# Editing a nanobody against a dehydratase subunit

The target was the medium subunit of a dehydratase from Bacillota, or possibly one domain of it. The site lay across strands, loops and neighbouring helices, where many acidic side chains mixed with hydrophobic ones.

Target sequence: MNNKPSINIYYSNLIKDHSLYTQLLWGIEEEGLPYQCVSKELNNALELAYAAAESSRLSVGIGIDSTGDIILHYQKLDKDKPLFKINIDEGYANLRKLGANSARLIKGIPFKSFEENIEFQEYMKEEKFKVLHDVKNKNTKKENIDLKKIVTAVIEKLYGEGV

The binder was a 122-residue nanobody, which started as: QVQLVESGGGLVQAGGSLRLSCAASGRTFSIYKMGWFRQAPGKERDIVAAINSRGGLTYYADSVKGRFTISRDNAKNTVYLQMNSLKPEDTAVYYCNAEDPRGGYYPSLQSWGQGTQVTVSS

Predicted starting complex, target first:
């Protein structure tokens, strides 16, 4: 179970209807990367995602809790600053895009942009400002420089591009 | 930023019921995950229940399953906790919580109410 490179998906054992998350898996499959799903006795999407990333030979983890939060994490990010967070209430298109983005992170290609309504657009404007400040303040090693490039690309492709 | 104000706490006998309310003001209540937490003296603040932004998915701590019900009314910007079959061990300050919808690489923001005291007598 632990020998193959995979994107790891840790999900809460309190989730009763797994079919709600099928689009996530299809998003990963469309990009051609392997994944593993593991049930855990923890109901915290952030902790699940980080643990999944730490256990992944591809360093990529997804955590899902019983309230429908889905978090994409990467082993080299700060534990409390995951790459993406969405909720199932945002719709199946965003779920599929999160799956695709987990694979695209490994491939080093541009992320797909999530769909947003007007309320999310205003929220995202404020978050762009905060993310830019956080990126400027990170200490730099060679690995931290590579991570900074990934985060900058995320900001540009998700929040700055129109089409 | 969302501001949260809890109400409905008080003194109640074991076996009784209370309904807590949390009124939200400020931006876009409908995009937040909402929760109730509680803290007894000398103990850590523990999650009691949570509900996603549309209300379709909920979580309950094992100690309250079957007795407590979380709900929300997005038109009224309010989240509720119906507490039935109350026990002395439910005695605590109850806090309303709102968690922002997108964390991503940047910090998630949480908003907290001031808390409301619930006391369950034997």
């Amino acid at each position: 179970m632990n020998n193959k490179p995979s994107i790891n998906i840790y999900y809460s054992n309190l989730i009763k209807d797994h079919s709600l998350y099928t689009q996530l898996l299809w998003g990963i499959e469309e990009e051609g990367l392997p994944y593993q799903c593991v049930s855990k006795e923890l109901n915290n999407a952030l902790e699940l995602a980080y643990a999944a990333a730490e256990s992944s030979r591809l360093s990529v983890g997804i955590g899902i809790d019983s309230t429908g939060d889905i978090i994409l994490h990467y082993q080299k990010l700060d534990k409390d600053k995951p790459l993406f967070k969405i909720n199932i209430d945002e719709g199946y298109a965003n779920l599929r895009k999160l799956g695709a983005n987990s694979a695209r992170l490994i491939k080093g290609i541009p992320f797909k942009s999530f769909e947003e309504n007007i309320e999310f657009q205003e929220y995202m404007k404020e978050e762009k400002f905060k993310v830019l400040h956080d990126v400027k303040n990170k200490n730099t090693k060679k690995e931290n420089i590579d991570l900074k490039k990934i985060v900058t690309a995320v900001i540009e492709k998700l929040y700055g591009e129109g089409v | 930023q969302v501001q949260l104000v809890e109400s409905g706490g008080g003194l109640v006998q074991a076996g009784g019921s209370l309904r807590l309310s949390c009124a939200a003001s400020g931006r876009t209540f409908s995009i937040y995950k909402m929760g109730w937490f509680r803290q007894a003296p000398g103990k850590e603040r523990d999650i009691v229940a949570a509900i996603n932004s549309r209300g379709g998915l909920t979580y309950y701590a094992d100690s309250v399953k079957g007795r407590f019900t979380i709900s929300r009314d997005n038109a009224k910007n309010t989240v509720y906790l119906q507490m039935n079959s109350l026990k002395p061990e439910d005695t605590a300050v109850y806090y309303c919580n709102a968690e922002d919808p997108r964390g991503g690489y940047y910090p998630s923001l949480q908003s907290w109410g001031q808390g409301t005291q619930v006391t369950v007598s034997s």

Numbering runs sequentially along each chain and follows no antibody scheme. Nothing was measured at the bench: both the structures and the effects on binding were computed. Each mutant was built on the best design up to that point, called the parent sequence.

1. The first mutant combined L57I and Y59R in CDR2, the binder's second antigen-binding loop. Leu57 had rested on target Thr67, and Tyr59 on target Leu14 and Asn43. With this pair, the binder ended up with far worse predicted binding, and the parent sequence stayed. The mutant could not be placed reliably on the target, so no contacts showed which edit was responsible.

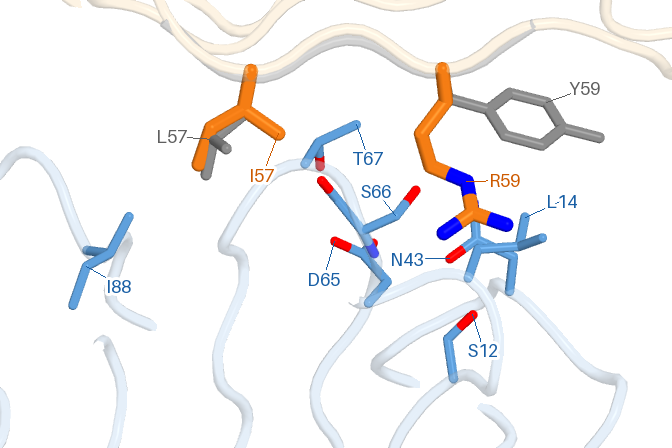
Y59R and L57I laid onto the earlier pose near target Leu14, Asn43 and Thr67, with old side chains gray, new ones orange and target residues blue. These views use one predicted model apiece and draw its polar contacts as dashes; some don't hold up in repeat predictions, and the text doesn't count them.

2. G55N added a small polar side chain in CDR2, where Gly55 had only grazed target Asp89. When this edit was made, predicted recognition of the target deteriorated sharply, and it was dropped. No dependable pose emerged. An amide may have suited these surroundings poorly, but there were no contacts to confirm that.

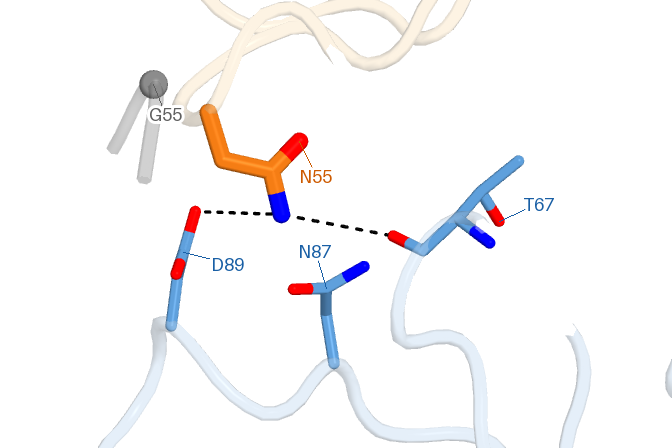
G55N beside target Thr67, Asn87 and Asp89.

3. G55L and Y59R replaced the glycine near target Asp89 and the tyrosine on target Leu14 and Asn43. Applied together, they yielded a tighter predicted binder, which became the parent sequence. The pose shifted. Leu55 hydrogen-bonded through its backbone to target Asp89, while Arg59 bonded to the backbone of target Asn43 and lay against Asn43, Asn44 and Thr67. Binder Asn52 gained hydrogen bonds to target Thr67 and Asn87, whereas binder Ile31 left target Glu119 and Phe120, and binder Lys33 lost its salt bridge to target Asp65. The richer CDR2 bonding probably outweighed those losses, though neither edit could be credited alone. Position 55 evidently had room for a side chain, and the tolerance of Arg59 cast suspicion on L57I in the first mutant.

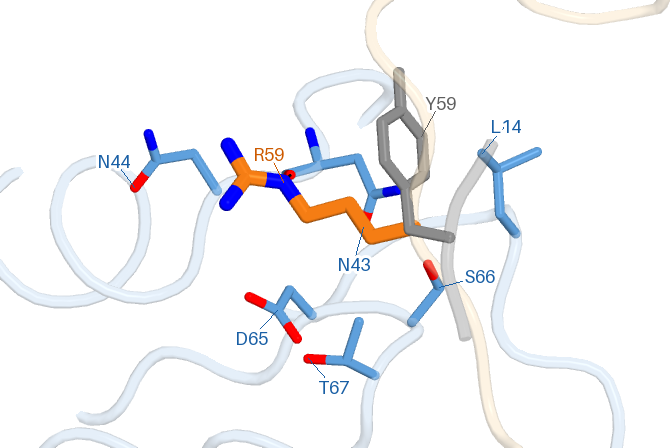
Y59R among target Leu14, Asn43, Asn44, Asp65 and Thr67.

4. P107E put an acid into CDR3 in place of Pro107, which had no lasting target contact in the shifted pose. The P107E variant was predicted to be a much weaker binder than the parent sequence and was discarded. It had no trustworthy pose. Extra negative charge near an acidic target may have hurt, as may the loss of proline's restraint on the backbone.

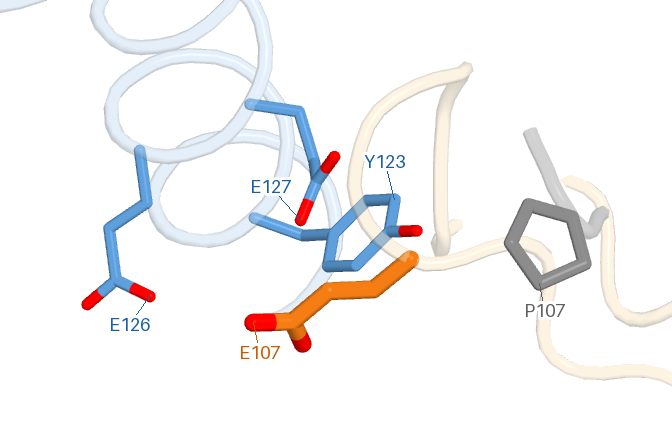
P107E laid onto the earlier pose, near target Tyr123, Glu126 and Glu127.

5. P107G exchanged the same proline, still without a steady partner, for flexible, uncharged glycine. Owing to this edit, the modelled complex weakened greatly, so Pro107 stayed. Again the binder's placement was uncertain. Since such different replacements both failed, the likelier explanation was that the proline ring helped hold CDR3 in shape.

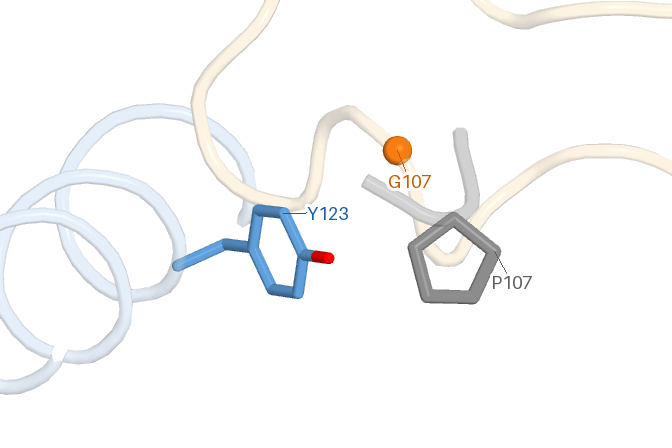
P107G laid onto the earlier pose, near target Tyr123.

6. R27N and R102S removed two arginines. Arg27 in CDR1 had no stable contact, and Arg102 in CDR3 only brushed target Asn117 and Phe120. As for this pair, the binder ended up binding worse in the prediction, and neither edit was kept. Asn27 found no partner, and Ser102 skimmed target Phe120 and Tyr159. Binder Lys33 and Asn52 lost hydrogen bonds to target Thr67 and Asn87, respectively. Those indirect losses, or the reduced positive charge, may have been the cost.

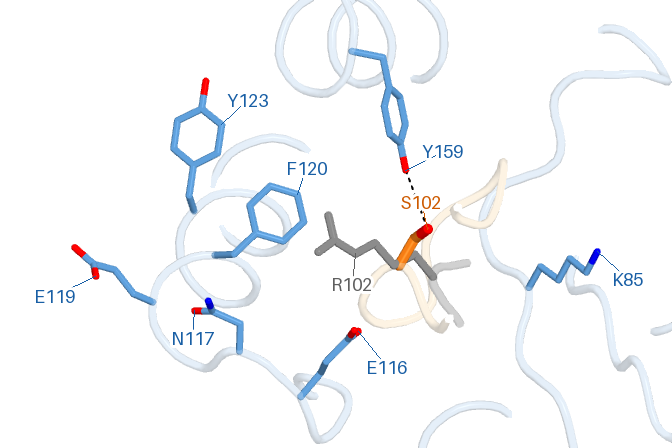
R102S near target Asn117, Phe120, Tyr123 and Tyr159.

7. F29S came with S53K. Phe29 in CDR1 had made no steady contact, while Ser53 in CDR2 had bonded to target Asp89 through both backbone and side chain. Once these edits were made, predicted recognition improved, and both were carried forward. Ser29 stayed off the target and Lys53 kept only the backbone bond. Elsewhere, binder Tyr32 settled on target Asn87, and binder Leu55 on target Leu20. The serine hydroxyl thus seemed dispensable, and the gain may have come from loop adjustment or added positive charge.

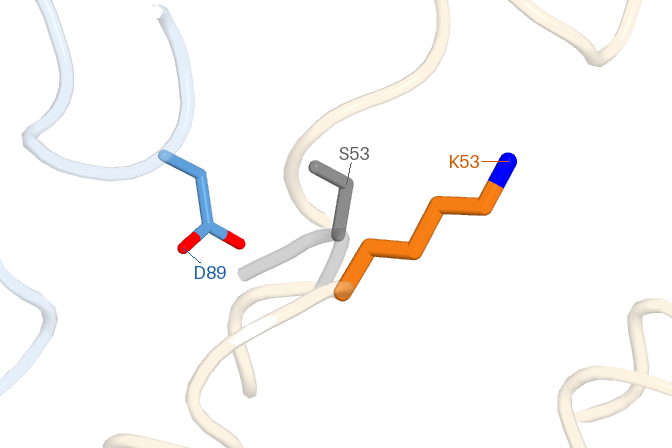
S53K beside target Asp89.

8. R59Y was paired with Y106F. Arg59 had formed a salt bridge with target Asp65, bonded to the Asn43 backbone and touched Thr67. Tyr106 in CDR3 had lain on target Pro82 and Lys85, its backbone bonded to target Tyr159. These edits yielded a looser predicted binder and were set aside. Tyr59 merely rested on Asn43, while Phe106 kept its packing and added target Ile71 but lost the Tyr159 bond. Both positions gave up polar contacts, so this mutant alone could not assign the blame.

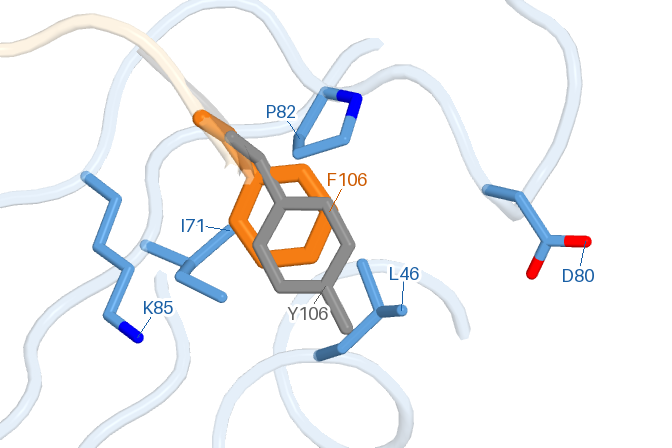
Y106F near target Ile71, Pro82 and Lys85, with the old binder laid onto the new pose.

9. G104T and Y105S changed neighbours in CDR3. Gly104 had shared a backbone-to-backbone hydrogen bond with target Lys85, and Tyr105 had nestled against target Phe84, Met124 and Lys128. This variant was a weaker predicted binder than the parent sequence, which was retained. Thr104 touched target Phe114 and lacked the Lys85 bond, while Ser105 scarcely reached target Leu83 and Phe84. Losing the backbone pairing, the ring's broad hydrophobic contact, or both could explain the decline.

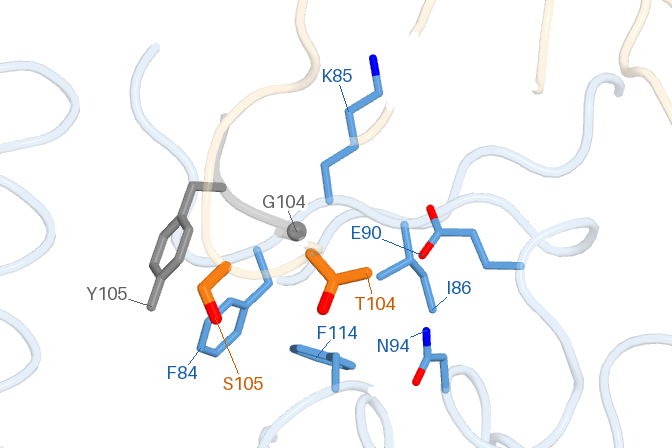
G104T and Y105S near target Phe84, Lys85 and Phe114, with the old binder laid onto the new pose.

10. K53S and R59Y restored two starting residues. Lys53 had bonded through its backbone to target Asp89, and Arg59 had engaged target Asn43, Asp65 and Thr67. With these edits, the modelled complex held about as well as before, and the parent sequence was unchanged. Ser53 kept the backbone bond, and Tyr59 leaned on target Leu14 and Thr67. Neither positive charge appeared essential, perhaps because aromatic packing stood in for the salt bridge. This hinted, without isolating either edit, that F29S had helped in mutant 7 and Y106F had hurt in mutant 8.

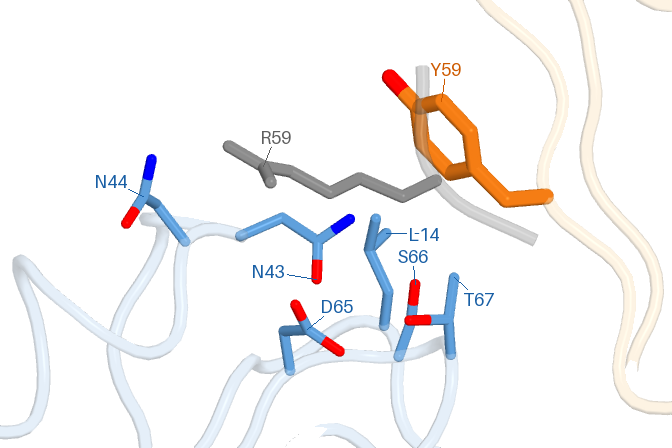
R59Y among target Leu14, Asn43, Asp65 and Thr67.

11. N52S shortened a CDR2 residue that had hydrogen-bonded to target Asn87, Asp89 and the Thr67 backbone. As for N52S, the binder ended up with about the same predicted affinity, and the edit was not adopted. Ser52 kept only the Asp89 bond, and binder Leu55 now pressed on Asp89 too. A small polar side chain reaching that aspartate was apparently enough.

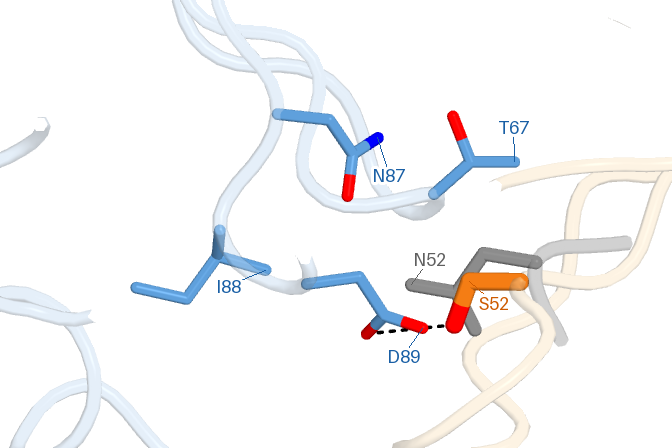
N52S beside target Thr67, Asn87 and Asp89.

12. G104N changed only the glycine whose backbone paired with target Lys85. When it was made, predicted recognition deteriorated severely, so Gly104 remained. Like threonine before it, Asn104 lay against target Phe114 without the Lys85 bond. A close approach to the target strand probably required glycine's small size or unusual backbone freedom.

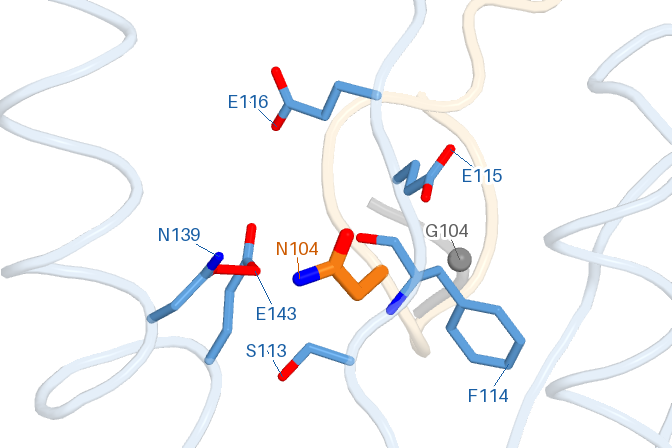
G104N near target Ser113, Phe114 and Glu116, with the old binder laid onto the new pose.

13. L109I swapped in an isomer at a CDR3 position with no persistent target contact. Applied to this binder, it yielded tighter predicted binding and joined the parent sequence. Ile109 made no steady contact either. Binder Asn52, Leu55 and Tyr105 gained packing against target Thr67, Asp89 and Phe120, respectively, and binder Lys33 no longer sat near the like charge of target Lys85. Meanwhile, binder Leu55 left target Leu20, and binder Arg59 left Thr67. The benefit seemed indirect, perhaps because isoleucine, which branches closer to the backbone, steadied the loop.

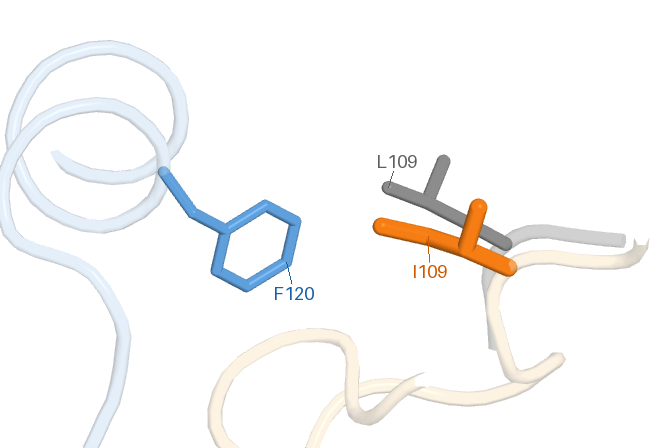
L109I with target Phe120.

14. K53N was combined with G103I. The Lys53 backbone had bonded to target Asp89, and Gly103 in CDR3 had lightly touched target Phe114 and Glu116. This variant was computed to be a far weaker binder than the parent sequence and was dropped. Asn53 kept the backbone bond and Ile103 made fuller contact with Phe114 and Glu116, but the packing gained in mutant 13 vanished. Since position 53 had accepted both serine and lysine, bulk at 103 was the likelier cause.

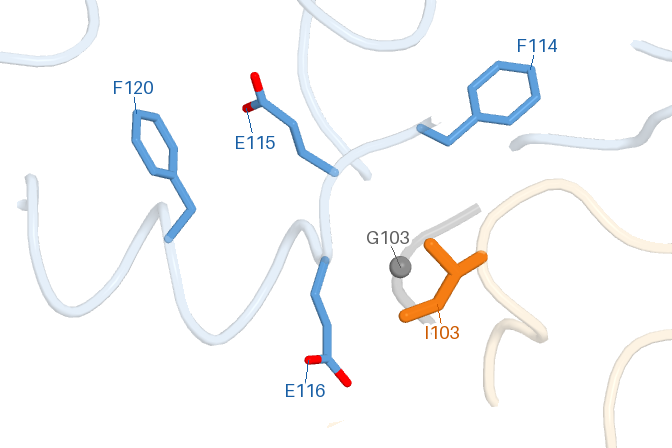
G103I near target Phe114, Glu116 and Phe120.

15. Y32W and R59H altered CDR1 and CDR2. Tyr32 had rested on target Asn87, and Arg59 had held target Asp65 and the Asn43 backbone. Owing to these edits, the predicted complex weakened, and neither was kept. Trp32 spread over target Lys85, Ile86, Asn87 and Glu90, while His59 bonded to Asn43 without a salt bridge. Binder Asn52 lost its hydrogen bond to target Asp89, and binder Leu55 and Pro101 lost packing on target Asp89 and Glu90. The larger ring may have displaced useful contacts, although histidine could have contributed.

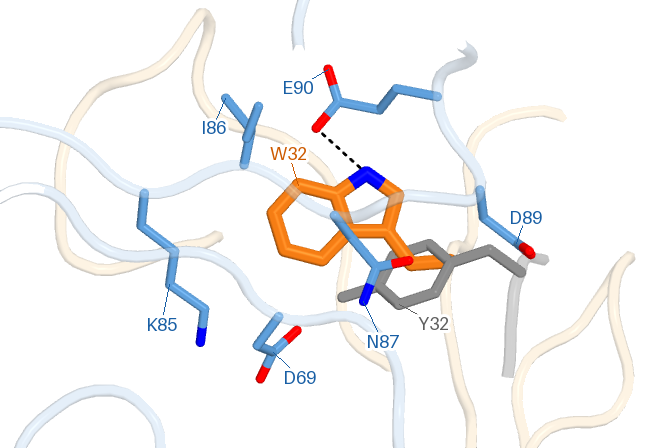
Y32W near target Lys85, Ile86, Asn87 and Glu90.

16. N52H came with I109P. Asn52 had touched and hydrogen-bonded to target Thr67 and Asp89, while Ile109 had no regular partner. As for these edits, the binder ended up with much poorer predicted binding, and the parent sequence stood. The pose moved, with His52 bonding to target Asn87 and lying against Asp89. Binder Lys53 and Arg54 lost their backbone bonds to Asp89, and binder Lys33 its bond to Thr67. Histidine may have crowded CDR2, proline may have distorted CDR3, or both.

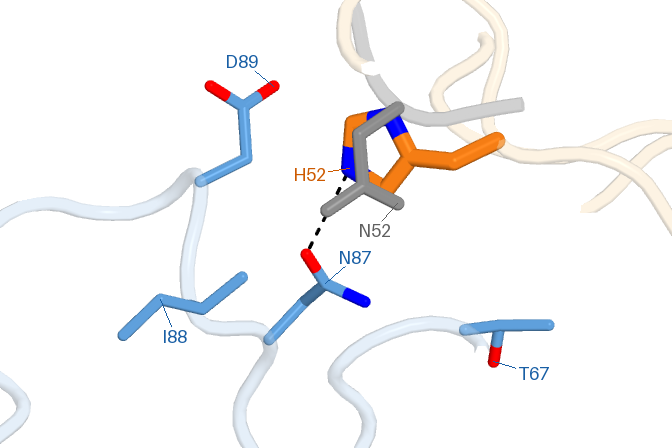
N52H beside target Thr67, Asn87, Ile88 and Asp89.

The best design overall was mutant 13, carrying F29S, S53K, G55L, Y59R and L109I. It was predicted to bind far better than the start, through a confidently modelled interface.

Final sequence: QVQLVESGGGLVQAGGSLRLSCAASGRTSSIYKMGWFRQAPGKERDIVAAINKRLGLTRYADSVKGRFTISRDNAKNTVYLQMNSLKPEDTAVYYCNAEDPRGGYYPSIQSWGQGTQVTVSS

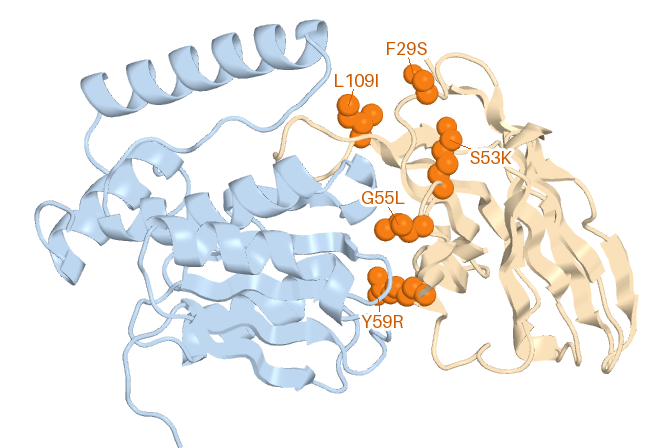
The whole final complex, with the target pale blue, the binder pale orange and side chains that differ from the start as orange spheres.

Against this target, the predictions favored a CDR2 gathered around target Asp89 and Thr67. The backbone of binder residues 53 to 55 bonded to Asp89, supported by a small polar residue at 52, either asparagine or serine. Leucines at 55 and 57 covered target Ile88 and Thr67. Arginine at 59 reached target Asp65, although tyrosine did about as well alongside Ser53. Binder Tyr32 rested on target Asn87, and binder Lys33 and Glu99, never edited, formed salt bridges with target Asp69 and Lys85.

In CDR3, the predictions favored glycine at 104 for backbone pairing with target Lys85, and probably glycine at 103. The best design kept Tyr105 against target Phe120 and Met124, and Tyr106 against target Ile71, Pro82 and Lys85. Proline at 107 and isoleucine at 109 were preferred even without steady contacts. The clearest things to avoid were asparagine at 55, a side chain at 104 and the loss of Pro107. Bulkier residues at 32, 52 and 103 also fared poorly, though each was tried only alongside another edit.